Antibody variants against a bacterial CENP-V/GFA domain-containing protein

The target, a bacterial CENP-V/GFA domain-containing protein, has the sequence: MVEILKSTCHCGAVELALTVPDGLKNPRRCNCSICSRKGAVVASVKLENLEVVKGREFLTEYSFNTHTAKHYFCKVCGIYTHHRRRSDPSEYGVNIACIDGVLIEDYLDVECSDGRNAHPSDI

The starting antibody Fv is: VH: QITLKESGPTLVKPTQTLTLTCTFSGFSLEKEFIRMSWIRQPPGKALEWLASINKYNLKVNNPSLKSRLTVTKDTSKNQVVLTMTNMDPVDTATYYCARAKLMEPGRWTLDVWGQGTLVTVSS VL: DIQMTQSPSSLSTSVGDRVTITCRASQGIKNYLAWYQQKPGKAPKLLIYAADKLESGVASRFSGSGSGTDFTFTISSLQPEDVATYFCQQVFSYPYTFGQGTKLEIK

Backbone model:
Amino acid sequence: MVEILKSTCHCGAVELALTVPDGLKNPRRCNCSICSRKGAVVASVKLENLEVVKGREFLTEYSFNTHTAKHYFCKVCGIYTHHRRRSDPSEYGVNIACIDGVLIEDYLDVECSDGRNAHPSDI
Amino acid sequence: QITLKESGPTLVKPTQTLTLTCTFSGFSLEKEFIRMSWIRQPPGKALEWLASINKYNLKVNNPSLKSRLTVTKDTSKNQVVLTMTNMDPVDTATYYCARAKLMEPGRWTLDVWGQGTLVTVSS
Amino acid sequence: DIQMTQSPSSLSTSVGDRVTITCRASQGIKNYLAWYQQKPGKAPKLLIYAADKLESGVASRFSGSGSGTDFTFTISSLQPEDVATYFCQQVFSYPYTFGQGTKLEIK
Repeated sequence: MVEILKSTCHCGAVELALTVPDGLKNPRRCNCSICSRKGAVVASVKLENLEVVKGREFLTEYSFNTHTAKHYFCKVCGIYTHHRRRSDPSEYGVNIACIDGVLIEDYLDVECSDGRNAHPSDI
Repeated sequence: QITLKESGPTLVKPTQTLTLTCTFSGFSLEKEFIRMSWIRQPPGKALEWLASINKYNLKVNNPSLKSRLTVTKDTSKNQVVLTMTNMDPVDTATYYCARAKLMEPGRWTLDVWGQGTLVTVSS
Repeated sequence: DIQMTQSPSSLSTSVGDRVTITCRASQGIKNYLAWYQQKPGKAPKLLIYAADKLESGVASRFSGSGSGTDFTFTISSLQPEDVATYFCQQVFSYPYTFGQGTKLEIK
């Protein structure tokens, strides 16, 4: 049975459905400039497996530099929900803290990607 | 070579349940970036999107009809089925099935349509 | 729900003329817009996705433009086979609503 996870911003205006055929994969942080400020643990989801079921009108998009990555935030409560990955445009990164049932204390010891050195022009 | 065909009753009485089957060929619902959708058009009115389903049973429906609609699939028969309860004369419409394809991130566009079937709801 | 308003509702013009159909969304939808053609007695056909991208196999006389709330569909030189009803659809927010259609005829 393929699991479908519910993800929401804090105020509930934005809701995502995340299809995870292999479970929640590769939870990680990144040390690049925007990820450092977001402070989020992120997992990857294929583009077809993330559905904005409610509140796309409340998503604000931020991009910078080359405008390849697209970062999405709820414009009502400010919560980062997901982003279009720069390094793999076939995937989204998702903020796992927005997923129902995720306890962030279970993810304190995750791998940190070296985005600072991999994407120096994004600083 | 891709075909979609709607089948089912063309006349139903008020309060009855409508069941329509879409049989498709030339592709599989198990492919990436595909989902099946149902759309209707009342005579002289705009098309109305009803529901969609993907290979993982992610179902999204029109909120205005949410309690009346059920969409299911049978992947082995290349079929999707729309069930709509409590039919009323205002539900008289041509009903279409269509394939949706993820053409751009977040943009599920109806790239292939069936010919449609007229369903009349009358005493 | 996002309302999609098409203009005009019908249009009669001559072969070779430039045809312009507009679609307005009740709120911003970025480029989450598609255009469809439905010839009499036929299934609808996708022409344009993402507001301005031509679907594979569609004639180059068809084009789309716009972003946000105001969108335009253009046929650069009308051909006899273009007699059809044309619809826009937003794919930004559920439910994915359609414009009411524009019926195109030849004088």

The site spans target residues L47 to E57, including the acidic E48 and E51, together with V2, I4, T19 and P21 and a group comprising Y72, R84 and Y92. Antibody residues are marked HC (heavy chain) or LC (light chain), unmarked residues are the target's, and numbering is sequential along each chain. All structures and outcomes are model predictions, so experiments might show different effects. Each design is compared with its parent, the best design so far.

The first design, HC L102->Y with LC Q27->S, is far inferior by the score. HC L102 rests against L47 and E48 in the parent, while LC Q27 only grazes E57. The variant cannot be placed reliably; tyrosine may be too large for the leucine's space.

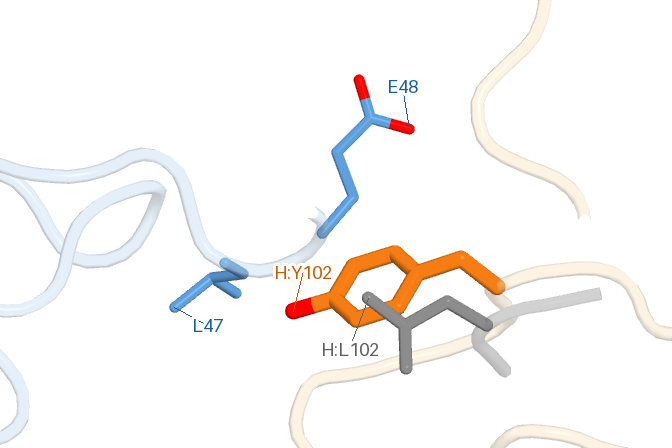
HC L102->Y overlaid on the parent's pose near L47 and E48, with the old side chain gray, the new one orange and target residues blue. Here and below, any dashes link polar atoms that lie close in one sampled model; the text counts only contacts that most of the models share.

With HC R35->S and HC L58->I, computed binding goes down sharply. Serine cannot replace the salt bridge from HC R35 to E51, and isoleucine, branching nearer the backbone, may fit differently against I4 and E51. The lost charge seems the likelier cause.

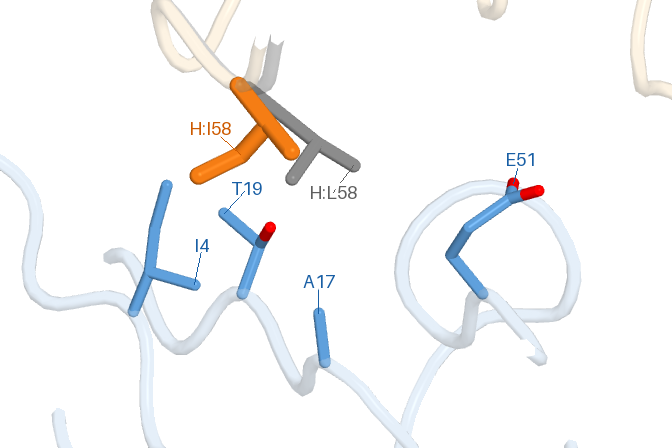
HC L58->I on the parent's pose, with I4, A17, T19 and E51.

Pairing HC I34->R with HC P105->W is predicted to be severely damaging. HC I34 has only marginal contact with E48, whereas HC P105, in CDR-H3, lies against R84. Either bulky replacement could distort its loop, but no dependable structure emerges to show this.

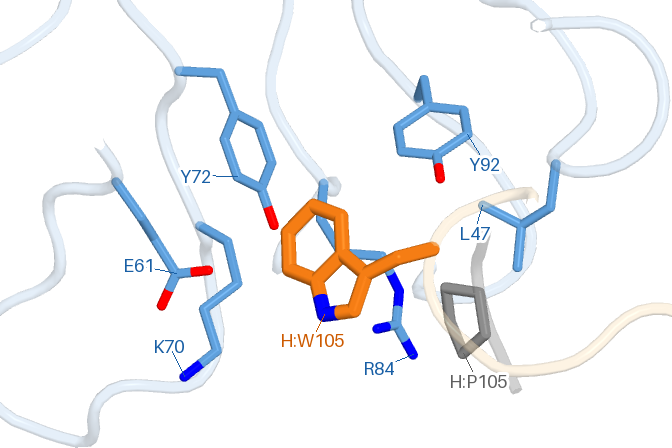
HC P105->W on the parent's pose, among L47, Y72, R84 and Y92.

HC R35->S together with LC Y94->S is far inferior by the score. Both original side chains hold E51, through a salt bridge and a hydrogen bond respectively. Two short serines probably leave that carboxylate without its partners.

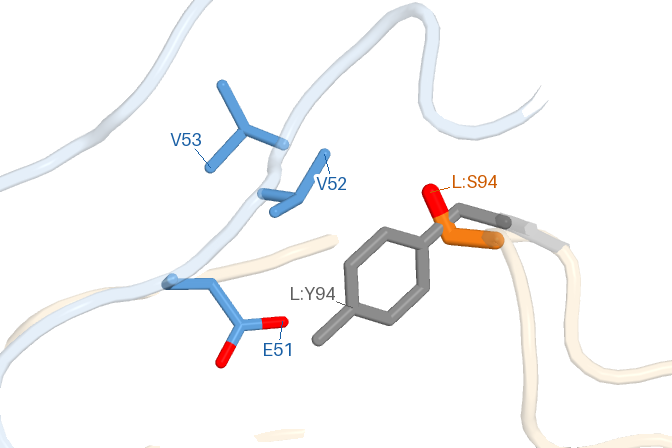
LC Y94->S on the parent's pose, beside E51, V52 and V53.

Computed binding goes down steeply for HC N57->I with LC Y96->K. The parent residues merely brush I4 and E51, respectively, so lost contacts explain little. Lysine might seem suited to E51, but its charge could be costly if buried between the antibody chains.

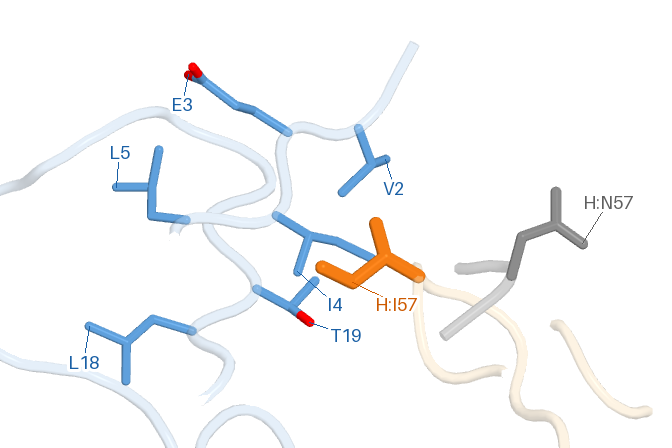
HC N57->I on the parent's pose, near V2, I4 and T19.

The combination of HC N57->M and HC V60->R is predicted to be highly damaging. Within CDR-H2, HC N57 scarcely reaches I4 and HC V60 has no lasting target contact. The contacts do not account for this result.

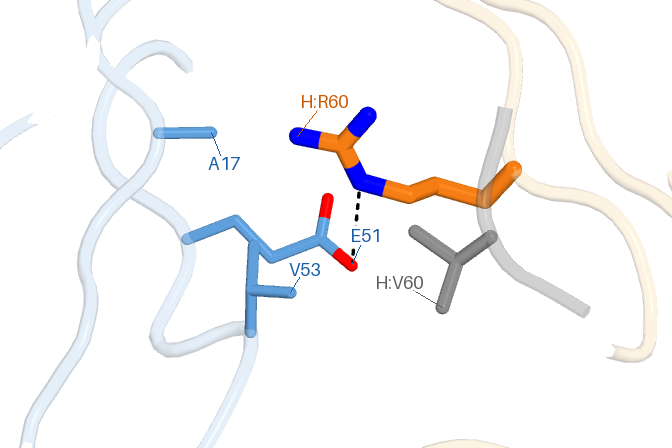
HC V60->R with A17, E51 and V53.

HC L29->S with HC L110->P is much inferior by the score, leaving the starting design as parent. Neither leucine steadily touches the target. The effect may be indirect, since serine removes hydrophobic support from CDR-H1 and proline constrains the CDR-H3 backbone.

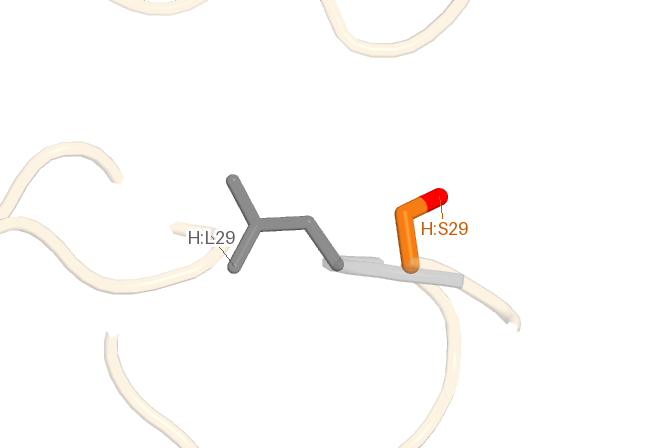
HC L29->S, with no target residue near enough to draw.

HC F33->A with HC K55->R is predicted to be advantageous, and this design becomes the parent. HC A33 still touches E48, though the backbone hydrogen bond is lost, and HC R55 preserves the salt bridge to E48. HC E32 also loses both its salt bridge to K46 and its close approach to the like-charged E48. Relief of that repulsion, or arginine's broader pairing with a carboxylate, could explain the gain; neither mutation can be credited alone.

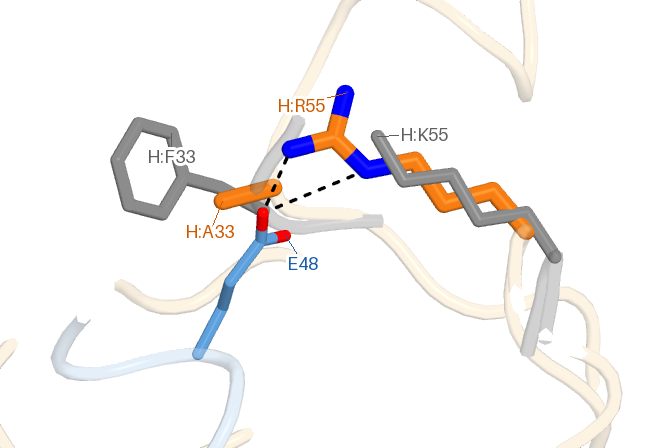
HC F33->A and HC K55->R around E48.

On introducing HC N57->V and LC F92->E, computed binding goes far down. HC N57 has no regular contact in this parent, but LC F92 lies against R56 and E57 and makes a backbone hydrogen bond to R56. Glutamate removes the aromatic surface and may be repelled by E57.

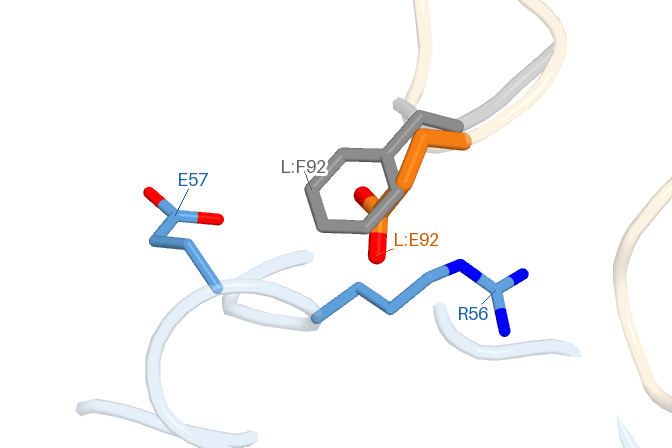
LC F92->E on the parent's pose, beside R56 and E57.

The design carrying HC I34->V and HC R35->G is far inferior by the score. The first mutation trims a residue that hardly meets E48, while the second deletes the salt bridge to E51. The result agrees with both HC R35->S designs, although none changes the arginine alone.

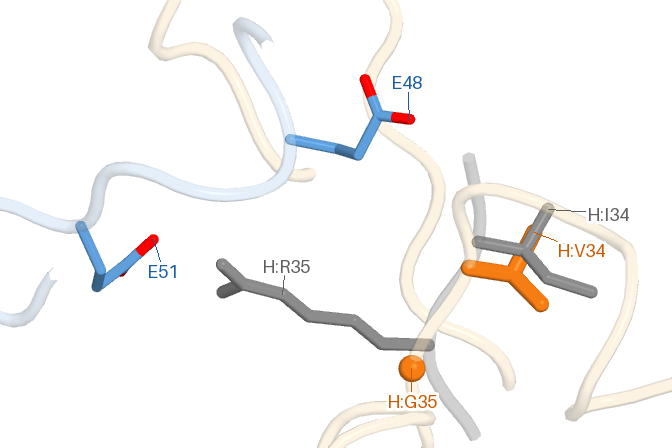
HC R35->G and HC I34->V with E48 and E51.

HC N54->K with HC N57->D is predicted to be strongly damaging. Neither asparagine engages the target consistently, and the variant's placement is uncertain. The contacts offer no explanation, though new charges might disturb the shape of CDR-H2.

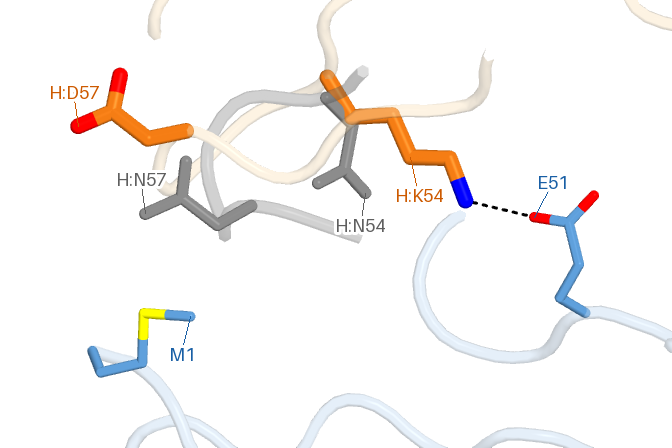
HC N54->K and HC N57->D with M1 and E51.

With HC A33->F and HC Y56->F, computed binding goes down. HC F33 regains the backbone hydrogen bond to E48, and HC F56 keeps the contacts with V2, T19 and P21 while adding N49. Added contacts thus need not improve a design: the restored bulk or the missing hydroxyl may cost more than they return.

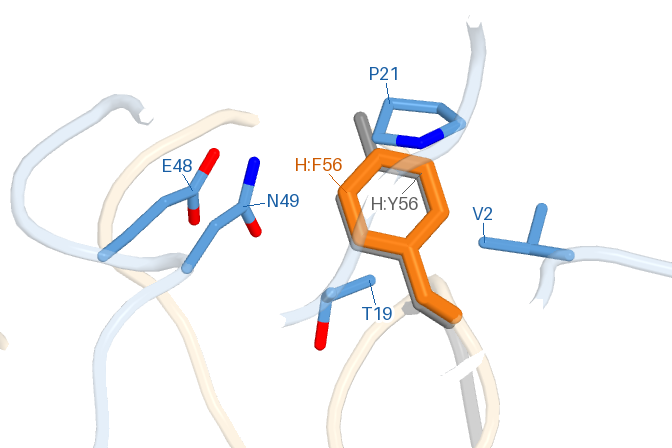
HC Y56->F among V2, T19, P21, E48 and N49.

LC Q27->N with LC F92->D is greatly inferior by the score. LC Q27 only skims E57, so suspicion falls on losing the ring that covers R56 and E57. As with glutamate, any attraction between the acid and R56 appears insufficient to compensate.

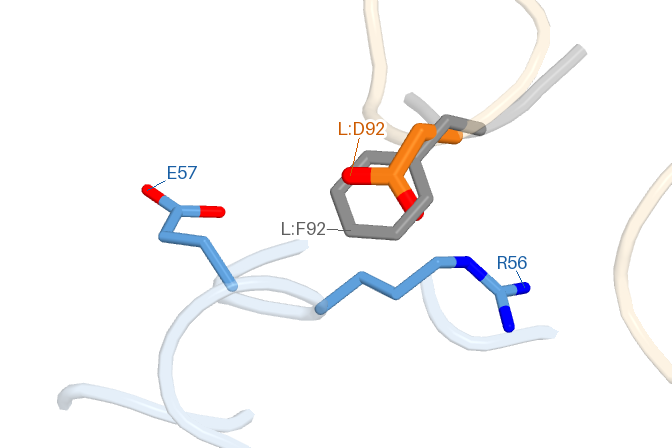
LC F92->D beside R56 and E57.

Combining HC A33->L and HC P105->Y sends computed binding sharply down. In the parent, HC A33 sits against E48 and HC P105 against L47 and R84. Both designs with an aromatic residue at HC 105 lack a reliable pose, which suggests crowding, although each carries a second mutation.

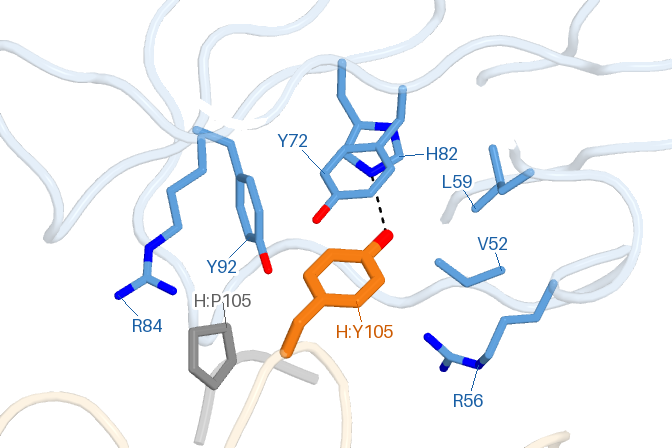
HC P105->Y with target residues including Y72, H82, R84 and Y92.

HC I34->L with HC L58->W is superior by the score and is carried forward as the parent. HC L34 gives up a faint contact with E48, while HC W58 meets I4 and E51 just as leucine does. The indole may cover that surface more fully, or HC L34 may support CDR-H1 better.

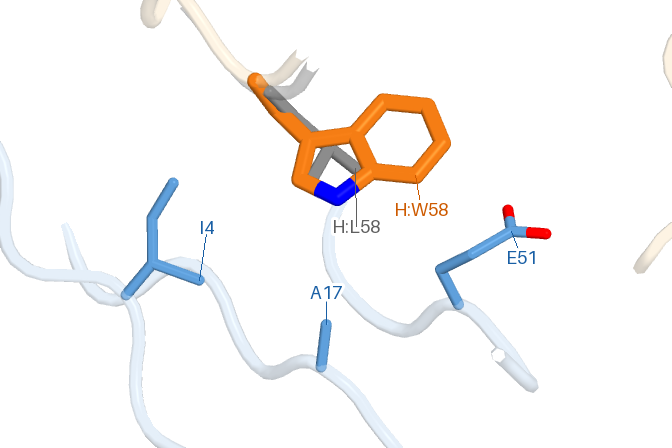
HC L58->W with I4, A17 and E51.

HC W58->L with HC V60->L is predicted to be tolerated, with essentially no change, and the parent is retained. HC L58 still contacts I4 and E51, and HC L60 reaches E51 where valine has no steady contact. This may offset the smaller residue at HC 58; alternatively, the previous gain may owe more to HC L34.

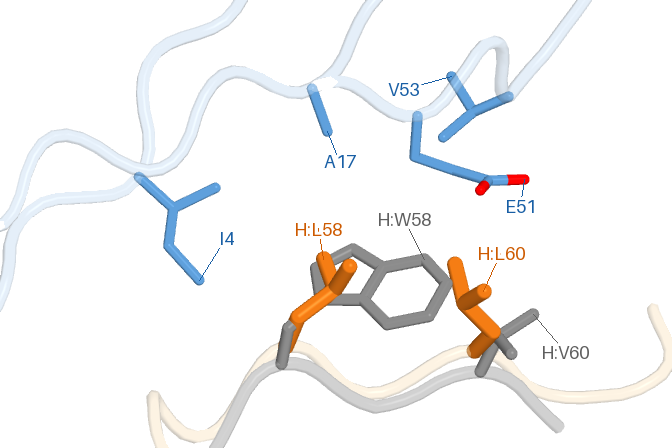
HC W58->L and HC V60->L with I4, A17, E51 and V53.

With HC P105->E and LC Y96->L, computed binding goes up, and both mutations are kept. Whereas HC P105 touches only L47 in this parent, HC E105 forms a salt bridge with R84 and hydrogen bonds with Y72 and Y92, nestling against all of them. LC L96 loses a glancing contact with E51. A carboxylate suits an arginine and tyrosine hydroxyls, making it the probable source of the gain, though it is not tested alone.

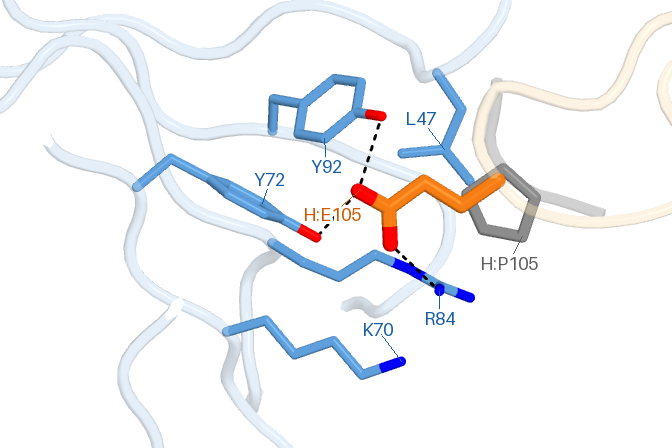
HC P105->E among L47, K70, Y72, R84 and Y92.

This last design is the best overall, far superior to the start by the score and with a confidently predicted interface. It carries HC F33->A, HC I34->L, HC K55->R, HC L58->W, HC P105->E and LC Y96->L.

Its sequence is: VH: QITLKESGPTLVKPTQTLTLTCTFSGFSLEKEALRMSWIRQPPGKALEWLASINRYNWKVNNPSLKSRLTVTKDTSKNQVVLTMTNMDPVDTATYYCARAKLMEEGRWTLDVWGQGTLVTVSS VL: DIQMTQSPSSLSTSVGDRVTITCRASQGIKNYLAWYQQKPGKAPKLLIYAADKLESGVASRFSGSGSGTDFTFTISSLQPEDVATYFCQQVFSYPLTFGQGTKLEIK

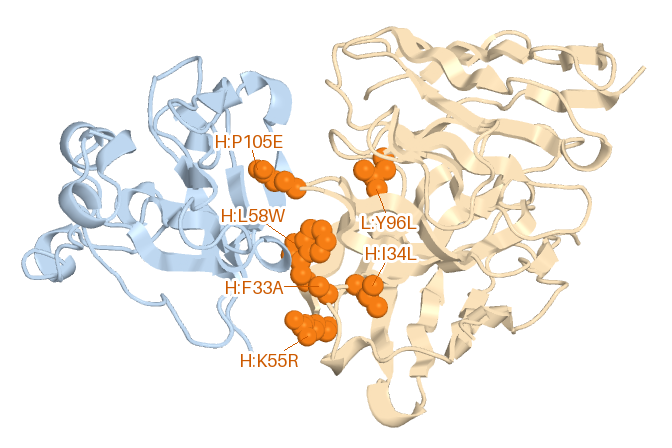
The final complex, with the target pale blue, the antibody pale orange and side chains that differ from the start as orange spheres.

The predictions favor a binder that gives the target's charged residues matching partners: HC R35 and LC Y94 for E51, HC R55 for E48, and glutamate at HC 105 for R84, Y72 and Y92. Around these, the best design places aromatic or aliphatic surfaces, with HC Y56 on V2, T19 and P21, HC W58 on I4 and E51, HC L102 on L47, HC A33 and HC W108 on E48, and LC Y32 and LC F92 on R56. Leucine at HC 58 does about as well when HC 60 is also leucine.

Because the mutations come in pairs, individual preferences remain inferences. The predictions disfavor designs that remove HC R35, put an acid at LC 92, or place aromatic bulk at HC 102 or HC 105, and they lean toward a small residue at HC 33. They also argue for caution with new charges or proline at loop positions that have little contact with the target.